Biochemist: The target is the ribonuclease P protein component from Nitrospirota, and the binder is a nanobody, each numbered sequentially along its chain.

Target: MKYGSWVSKLKYKIRAGWEYRYIYRNGRRKANRYFVLYYLKTNLGYSRFGISVNRKLGGAVKRNRIKRLIREIIRLRDDAKQMGLDMVIIAREGMIGVNYKEANDAFGNLIAHLEA

Starting binder: EVQLVESGGGLVQPGGSLRLSCAASGFTSSISAMAWYRQAPGKGRELVAGITNYGVTRYADSVKGRFTISRDNAKNTLYLQMNSLRPEDTAVYYCAADSDDDDDSDEFKEYWGQGTLVTVSS

How does the starting design sit?

Structural biologist: Every structure and binding outcome here is computed, not measured. The binder's Ala33, Ala35, Leu47, Thr52 and Arg58 surround target Trp18, while its Phe108 lies across target Arg15, Ala16, Gly17 and Tyr20. Its acidic third binding loop, CDR3, forms salt bridges with target Arg21, Arg55 and Lys67.

Biochemist: The first step is A33G, Y54T, R58Y and D98E. Binder Ala33 touches target Trp18, Tyr54 target Leu10 and Lys11, Arg58 target Trp18, Tyr22 and Asp86, and Asp98 target Ala16 and Gly17. What is the expected outcome?

Structural biologist: Probably greatly diminished binding. The variant cannot be placed reliably on the target, so no contacts explain the loss. The starting design remains the running best.

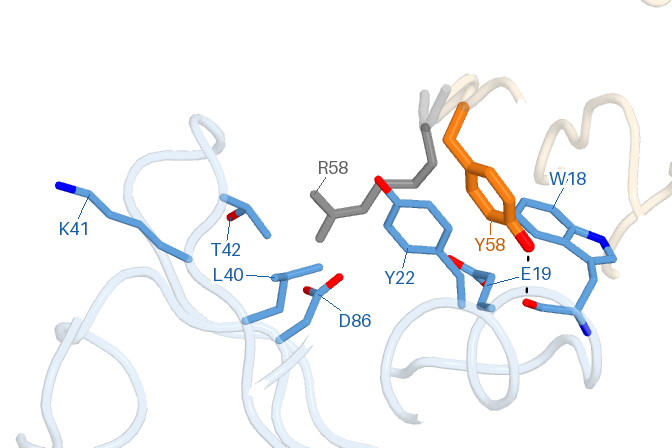
R58Y near target Trp18, Tyr22 and Asp86, with the old side chain gray, the new one orange and target residues blue. Each close-up shows one of several predicted models, with close polar atoms joined by dashes; the text counts only contacts that most of the models share.

Biochemist: Next come N53D, R58K, D98E and D100Q. Binder Asn53 has no steady partner, Asp100 grazes target Arg15, and Arg58 and Asp98 sit as before. How do you rate these?

Structural biologist: Beneficial, most likely, and all are carried forward. Asp53 forms a salt bridge with target Arg15, and Gln100 hydrogen-bonds to it. Glu98 adds a bond to the backbone of target Trp18, while Lys58 keeps the arginine's partners. Surrounding target Arg15 with complementary groups plausibly helps, though no substitution is isolated.

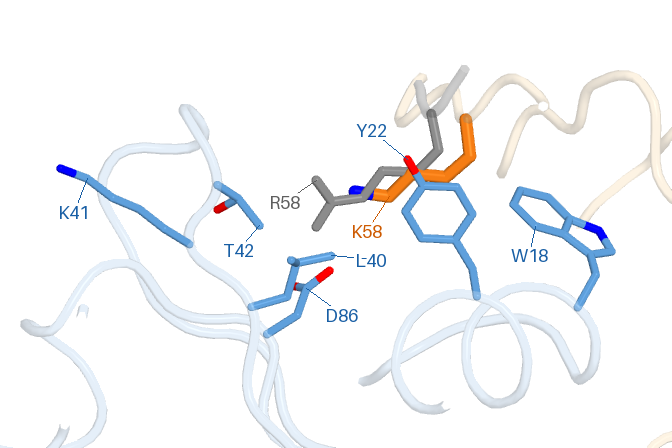
R58K beside target Trp18, Tyr22 and Asp86.

Biochemist: Binder Ser32 now bonds to the backbone of target Arg15, Asp53 pairs with its charge, and Tyr54 meets target Leu10 and Lys11. If S32T, D53N and Y54T were the only differences, would binding remain the same?

Structural biologist: No, it is predicted to decrease. Thr32 keeps the backbone bond, Thr54 retains only target Leu10, and Asn53 trades the salt bridge for a hydrogen bond. Losing that charge pairing may contribute.

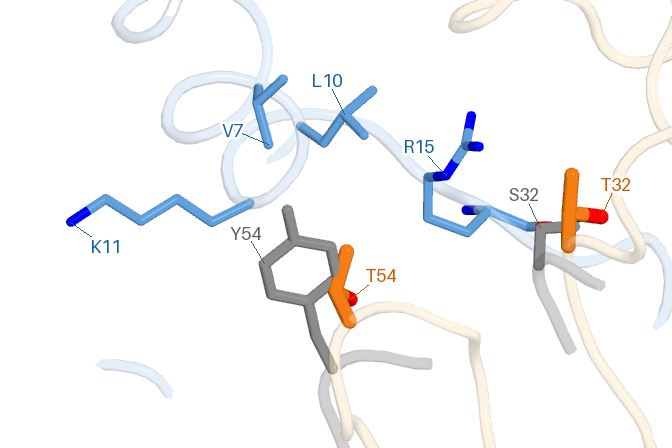
Y54T and S32T with target Leu10, Lys11 and Arg15.

Biochemist: Take A35I, Y54Q, K58N and E98L. Binder Ala35, Lys58 and Glu98 all contact target Trp18, and Tyr54 rests against target Leu10 and Lys11. By your best estimate, is binding strengthened, weakened or preserved?

Structural biologist: Greatly weakened, by this estimate, with no dependable bound arrangement. Isoleucine may crowd the tryptophan, and leucine cannot make glutamate's side-chain hydrogen bonds, but either explanation is conjecture.

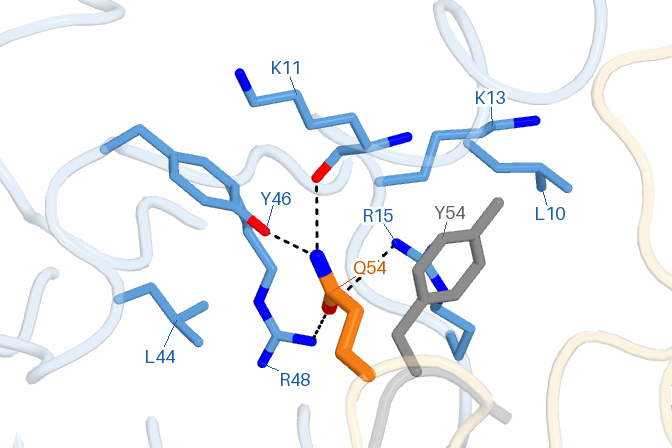
Y54Q near target Leu10, Lys11 and Arg15.

Biochemist: Binder Asp106 lies against target Tyr20 and Ser52, hydrogen-bonding to the latter. What should we expect from D106P?

Structural biologist: Probably improved binding, making this the running best. Pro106 keeps both neighbors without the hydrogen bond, and binder Asp102 and Asp103 gain salt bridges to target Arg71 and Lys13, respectively. Proline restricts the backbone, so it may hold CDR3 in a shape that presents those acids well.

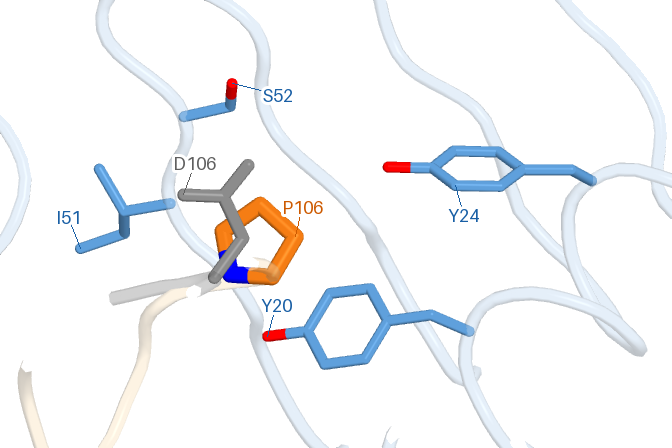
D106P beside target Tyr20 and Ser52.

Biochemist: Rate T52D, Y54A and F108Y. Binder Thr52 touches target Arg15 and Trp18, Tyr54 target Leu10 and Lys11, and Phe108 target Arg15 through Gly17 plus Tyr20.

Structural biologist: Very harmful, most likely. Asp52 pairs with target Arg48 but sits close to the negative target Glu19. Ala54 has no lasting contact, and Tyr108 gains backbone hydrogen bonds while leaving target Tyr20. Repulsion and lost packing may outweigh the new polar bonds.

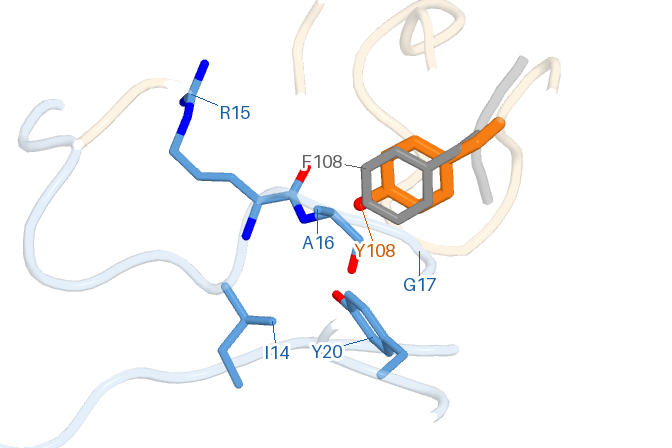
F108Y with target Arg15, Ala16, Gly17 and Tyr20.

Biochemist: Binder Gln100 bonds to target Ile14 and Arg15, Asp104 engages target Lys13, Tyr20, Ile51 and Arg71, and Glu110 pairs with target Arg21. With only Q100R, D104E and E110D, would binding stay the same?

Structural biologist: No, it is predicted to fall sharply. Arg100 moves to target Tyr20 and Ile51, Glu104 shifts its backbone pairing to target Val53, and Asp110 loses its salt bridge. The loop seems to rearrange, suggesting that side-chain length may matter alongside charge.

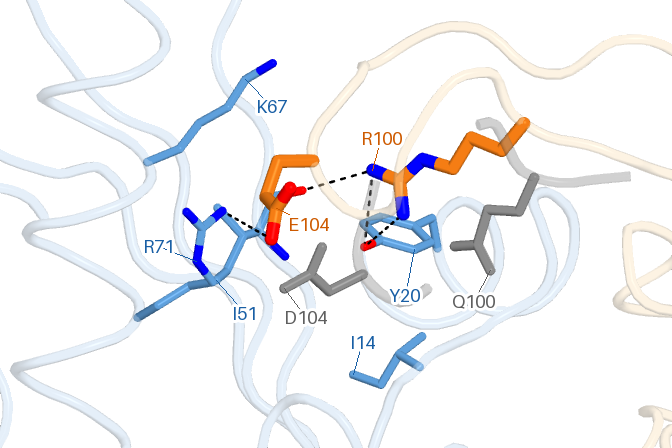
D104E and Q100R near target Tyr20, Ile51 and Arg71, with the old binder laid onto the new pose.

Biochemist: Binder Ser32 touches target Arg15 and bonds to its backbone. Would you estimate that S32T alone strengthens, weakens or preserves binding?

Structural biologist: Weakens it, by this estimate. Thr32 makes the same contacts, so they do not explain the decline.

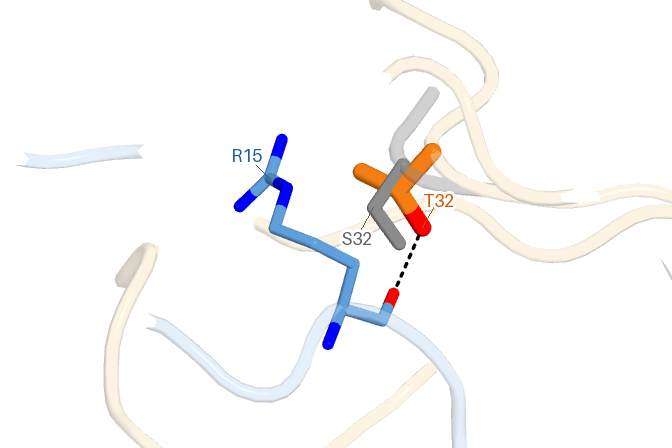
S32T beside target Arg15.

Biochemist: Binder Thr52 nestles against target Arg15 and Trp18. What is the expected outcome of T52K?

Structural biologist: Probably much diminished binding, and no trustworthy placement emerges. I infer that a long, positive side chain fits poorly beside that arginine and tryptophan.

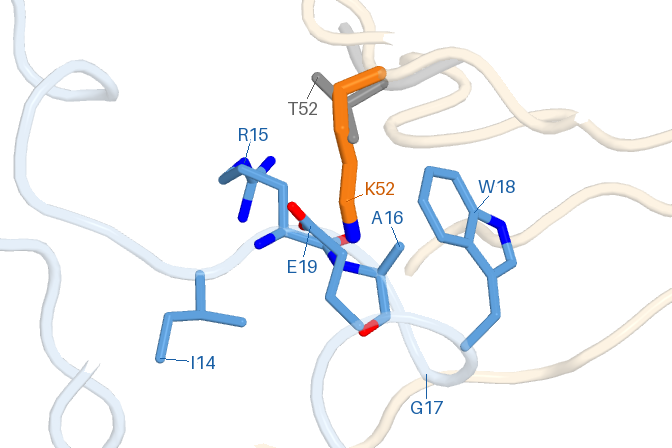
T52K near target Arg15, Trp18 and Glu19, with the variant laid onto the earlier design's pose.

Biochemist: How would you rate S32E, I51Y and Y54Q? Binder Ser32 bonds to target Arg15, binder Ile51 skims target Trp18, and Tyr54 meets target Leu10 and Lys11.

Structural biologist: Strongly harmful, most likely. Tyr51 stays marginal and Gln54 bonds to the backbone of target Leu10, but binder positions 32, 100 and 103 lose hydrogen bonds to target Arg15. Disrupting that network is a plausible cause.

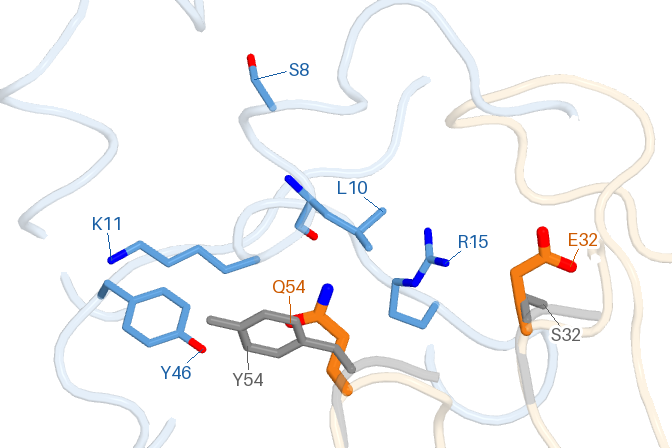
Y54Q and S32E with target Leu10, Lys11 and Arg15.

Biochemist: Binder Tyr54 sits as before, Asp103 pairs with target Lys13 and Arg15, and Ser105 brushes target Tyr20 and Ile51. If only Y54F, D103T and S105R differed, would binding be unchanged?

Structural biologist: No, it is expected to decrease. Phe54 keeps the tyrosine's neighbors and adds target Arg15, but Thr103 disengages and Arg105 approaches the like-charged target Arg55. A less acidic loop probably suits this basic surface less well.

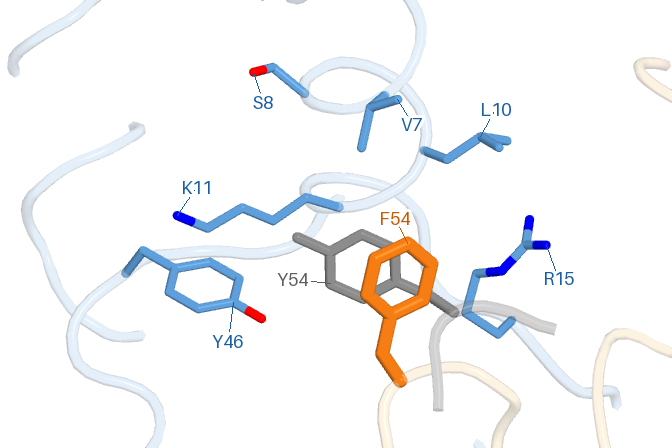
Y54F beside target Leu10, Lys11 and Arg15.

Biochemist: Binder Val56 makes only glancing contact with target Trp18, Glu19 and Arg48. What is your best estimate for V56A?

Structural biologist: It weakens binding greatly, by this estimate, leaving no reliable bound structure. Such light contacts do not explain that; perhaps valine helps shape its own loop, CDR2.

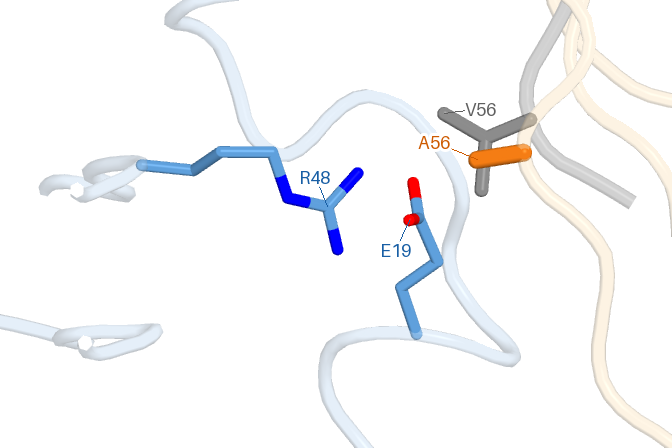
V56A near target Glu19 and Arg48.

Biochemist: Binder Tyr54 still meets target Leu10 and Lys11, Ser99 has no regular partner, and Asp102 pairs with target Lys67 and Arg71. What do you expect from Y54T, S99I and D102G?

Structural biologist: Probably improved binding, and all three enter the running best. Thr54 touches only target Leu10, Ile99 makes no steady contact, and Gly102 just grazes target Arg15. The contacts do not account for the gain. Y54T also appears in earlier losing steps, so its own contribution is unclear.

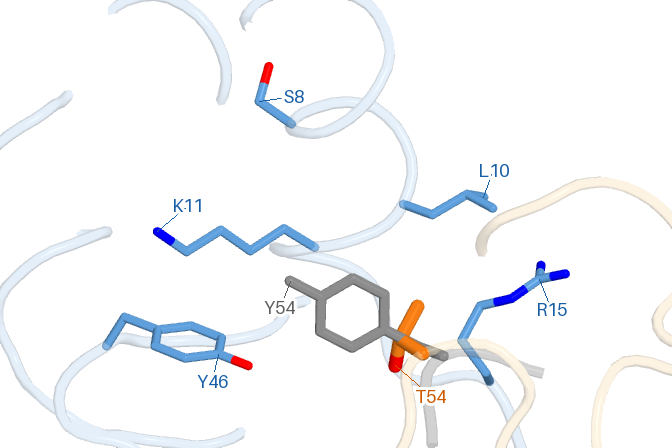
Y54T near target Leu10, Lys11 and Arg15.

Biochemist: Rate D103G, S105H, P106S and F108M. Binder Asp103 engages target Leu10, Lys13 and Arg15, while Ser105, Pro106 and Phe108 all contact target Tyr20.

Structural biologist: Very harmful, most likely. His105 pairs backbones with target Ile51, but Gly103 gives up the salt bridge to target Lys13, Ser106 hardly reaches the target, and Met108 covers only target Gly17. The loop probably loses both electrostatic attraction and fit.

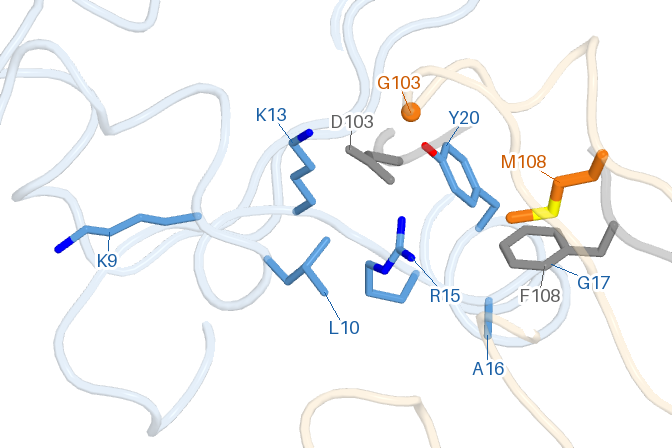
D103G and F108M with target Lys13, Arg15, Gly17 and Tyr20.

Biochemist: Binder Ser32 bonds to target Arg15, Thr54 touches target Leu10, and Val56 now touches target Leu44. With just S32T, T54V and V56W, would binding remain the same?

Structural biologist: No, the prediction is a decrease. Val54 keeps its contact and Trp56 adds target Tyr46, but Thr32 lacks the backbone bond. Since S32T is unfavorable alone, it may contribute here.

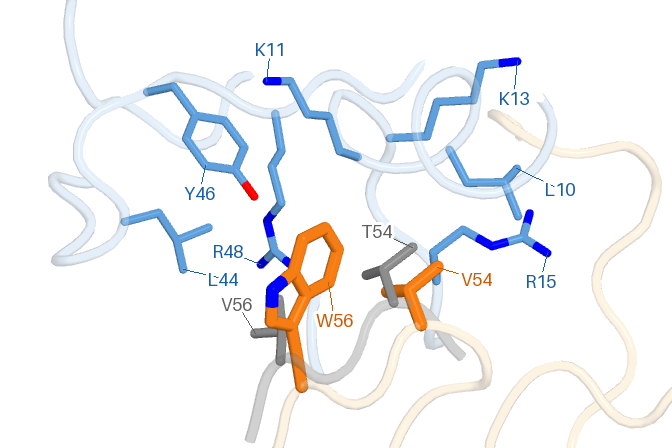
V56W and T54V near target Leu10, Leu44 and Tyr46.

Biochemist: Binder Ser32 and Val56 sit as just described, and Phe108 spans target Arg15 through Gly17 and Tyr20. Do you estimate that S32E, V56I and F108I strengthen, weaken or preserve binding?

Structural biologist: They weaken it severely, by this estimate. The placement is too uncertain to read contacts from. Losing the flat aromatic ring could matter, but the substitutions cannot be separated.

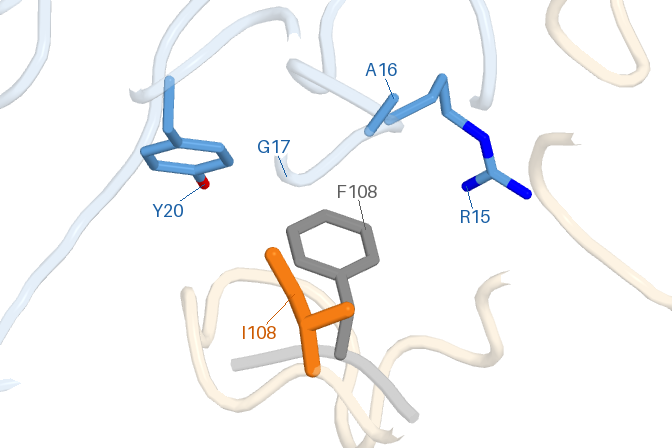
F108I beside target Arg15, Ala16, Gly17 and Tyr20.

Biochemist: Binder Ser105 hydrogen-bonds through its backbone to target Tyr20. What is the expected outcome of S105D?

Structural biologist: Probably diminished binding. Asp105 gains a salt bridge to target Lys67, but binder Asp103 lets go of target Lys13, and Gln100 loses its bond to target Ile14. The new pairing may draw the loop away from better partners.

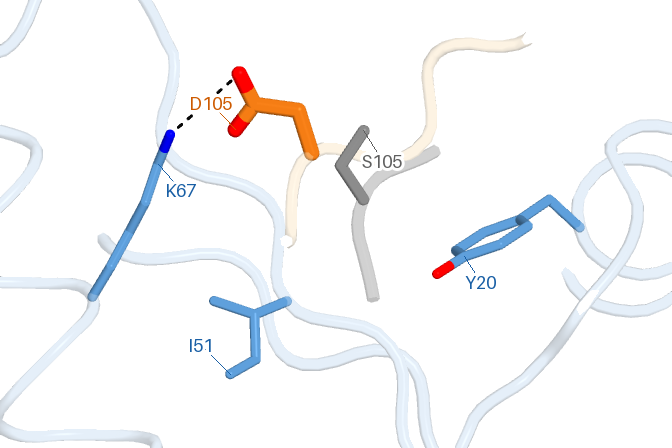
S105D with target Tyr20, Ile51 and Lys67.

Biochemist: How do you rate S32T, A33G, T54G and Q100R? Binder Ser32 bonds to target Arg15, Ala33 touches target Ala16 and Trp18, Thr54 target Leu10, and Gln100 target Ile14 and Arg15.

Structural biologist: Severely harmful, most likely. Arg100 bonds to the backbone of target Ile14 and Arg15, but Thr32 and Gly33 keep only faint contact, and Gly54 has none that lasts. The glycines may remove packing and loosen the loops.

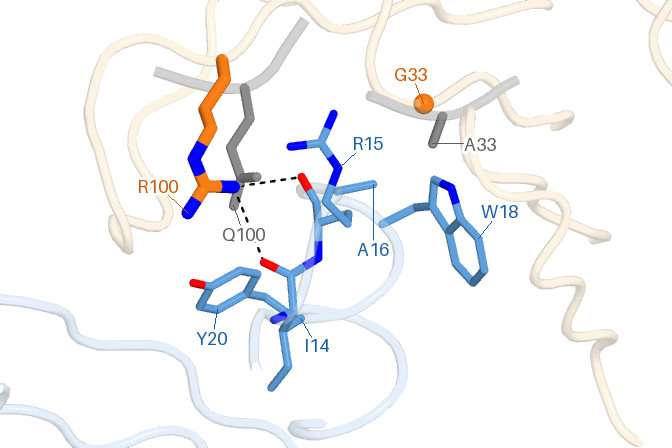
Q100R and A33G near target Ile14, Arg15, Ala16 and Trp18.

Biochemist: Binder Lys58 lies against target Trp18 and Tyr22. If K58S were the only difference from the running best, would binding remain the same?

Structural biologist: Yes, it is predicted to stay about the same, and the running best keeps lysine. Ser58 hydrogen-bonds to target Trp18, which may offset the lost packing.

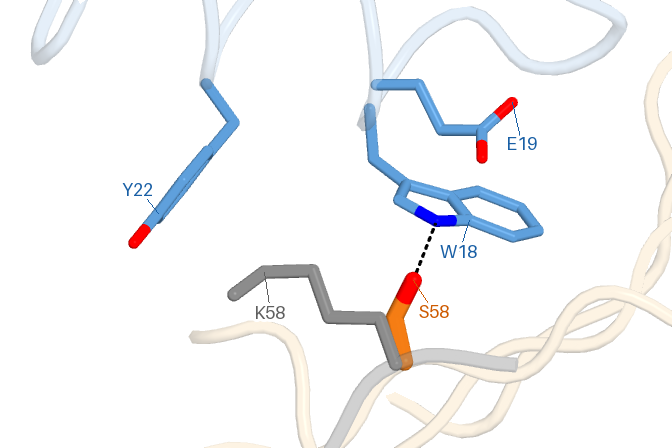
K58S beside target Trp18, Glu19 and Tyr22.

Biochemist: Which design is best overall?

Structural biologist: The one carrying N53D, Y54T, R58K, D98E, S99I, D100Q, D102G and D106P. It is predicted to bind far better than the start, with a confidently modelled interface.

Final binder: EVQLVESGGGLVQPGGSLRLSCAASGFTSSISAMAWYRQAPGKGRELVAGITDTGVTKYADSVKGRFTISRDNAKNTLYLQMNSLRPEDTAVYYCAAEIQDGDDSPEFKEYWGQGTLVTVSS

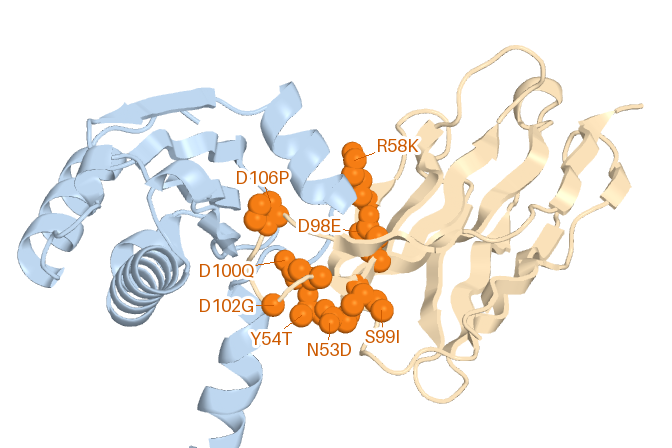
The whole final complex, with the target pale blue, the binder pale orange and side chains that differ from the start as orange spheres.

Biochemist: What does this target want from a binder?

Structural biologist: The predictions favor a snug pocket for target Trp18, lined by binder Ala33, Ala35, Leu47 and Thr52, and polar partners for target Arg15 in Ser32, Asp53 and Gln100. They favor Pro106 and Phe108 against target Tyr20. They also favor well-placed acids: binder Glu98 and Glu110 for target Arg21, Asp103 for target Lys13, and Asp104 for target Arg71. Binder position 58 accepts lysine or serine, and position 54 need not be aromatic.

The clearest things to avoid, each predicted to hurt alone, are lysine at binder position 52, alanine at 56, threonine at 32 and aspartate at 105. Replacing binder Ala33, Asp103 or Phe108 also looks unfavorable, though only combined substitutions support that. On this basic surface, where an acid sits appears to matter more than how many the binder carries.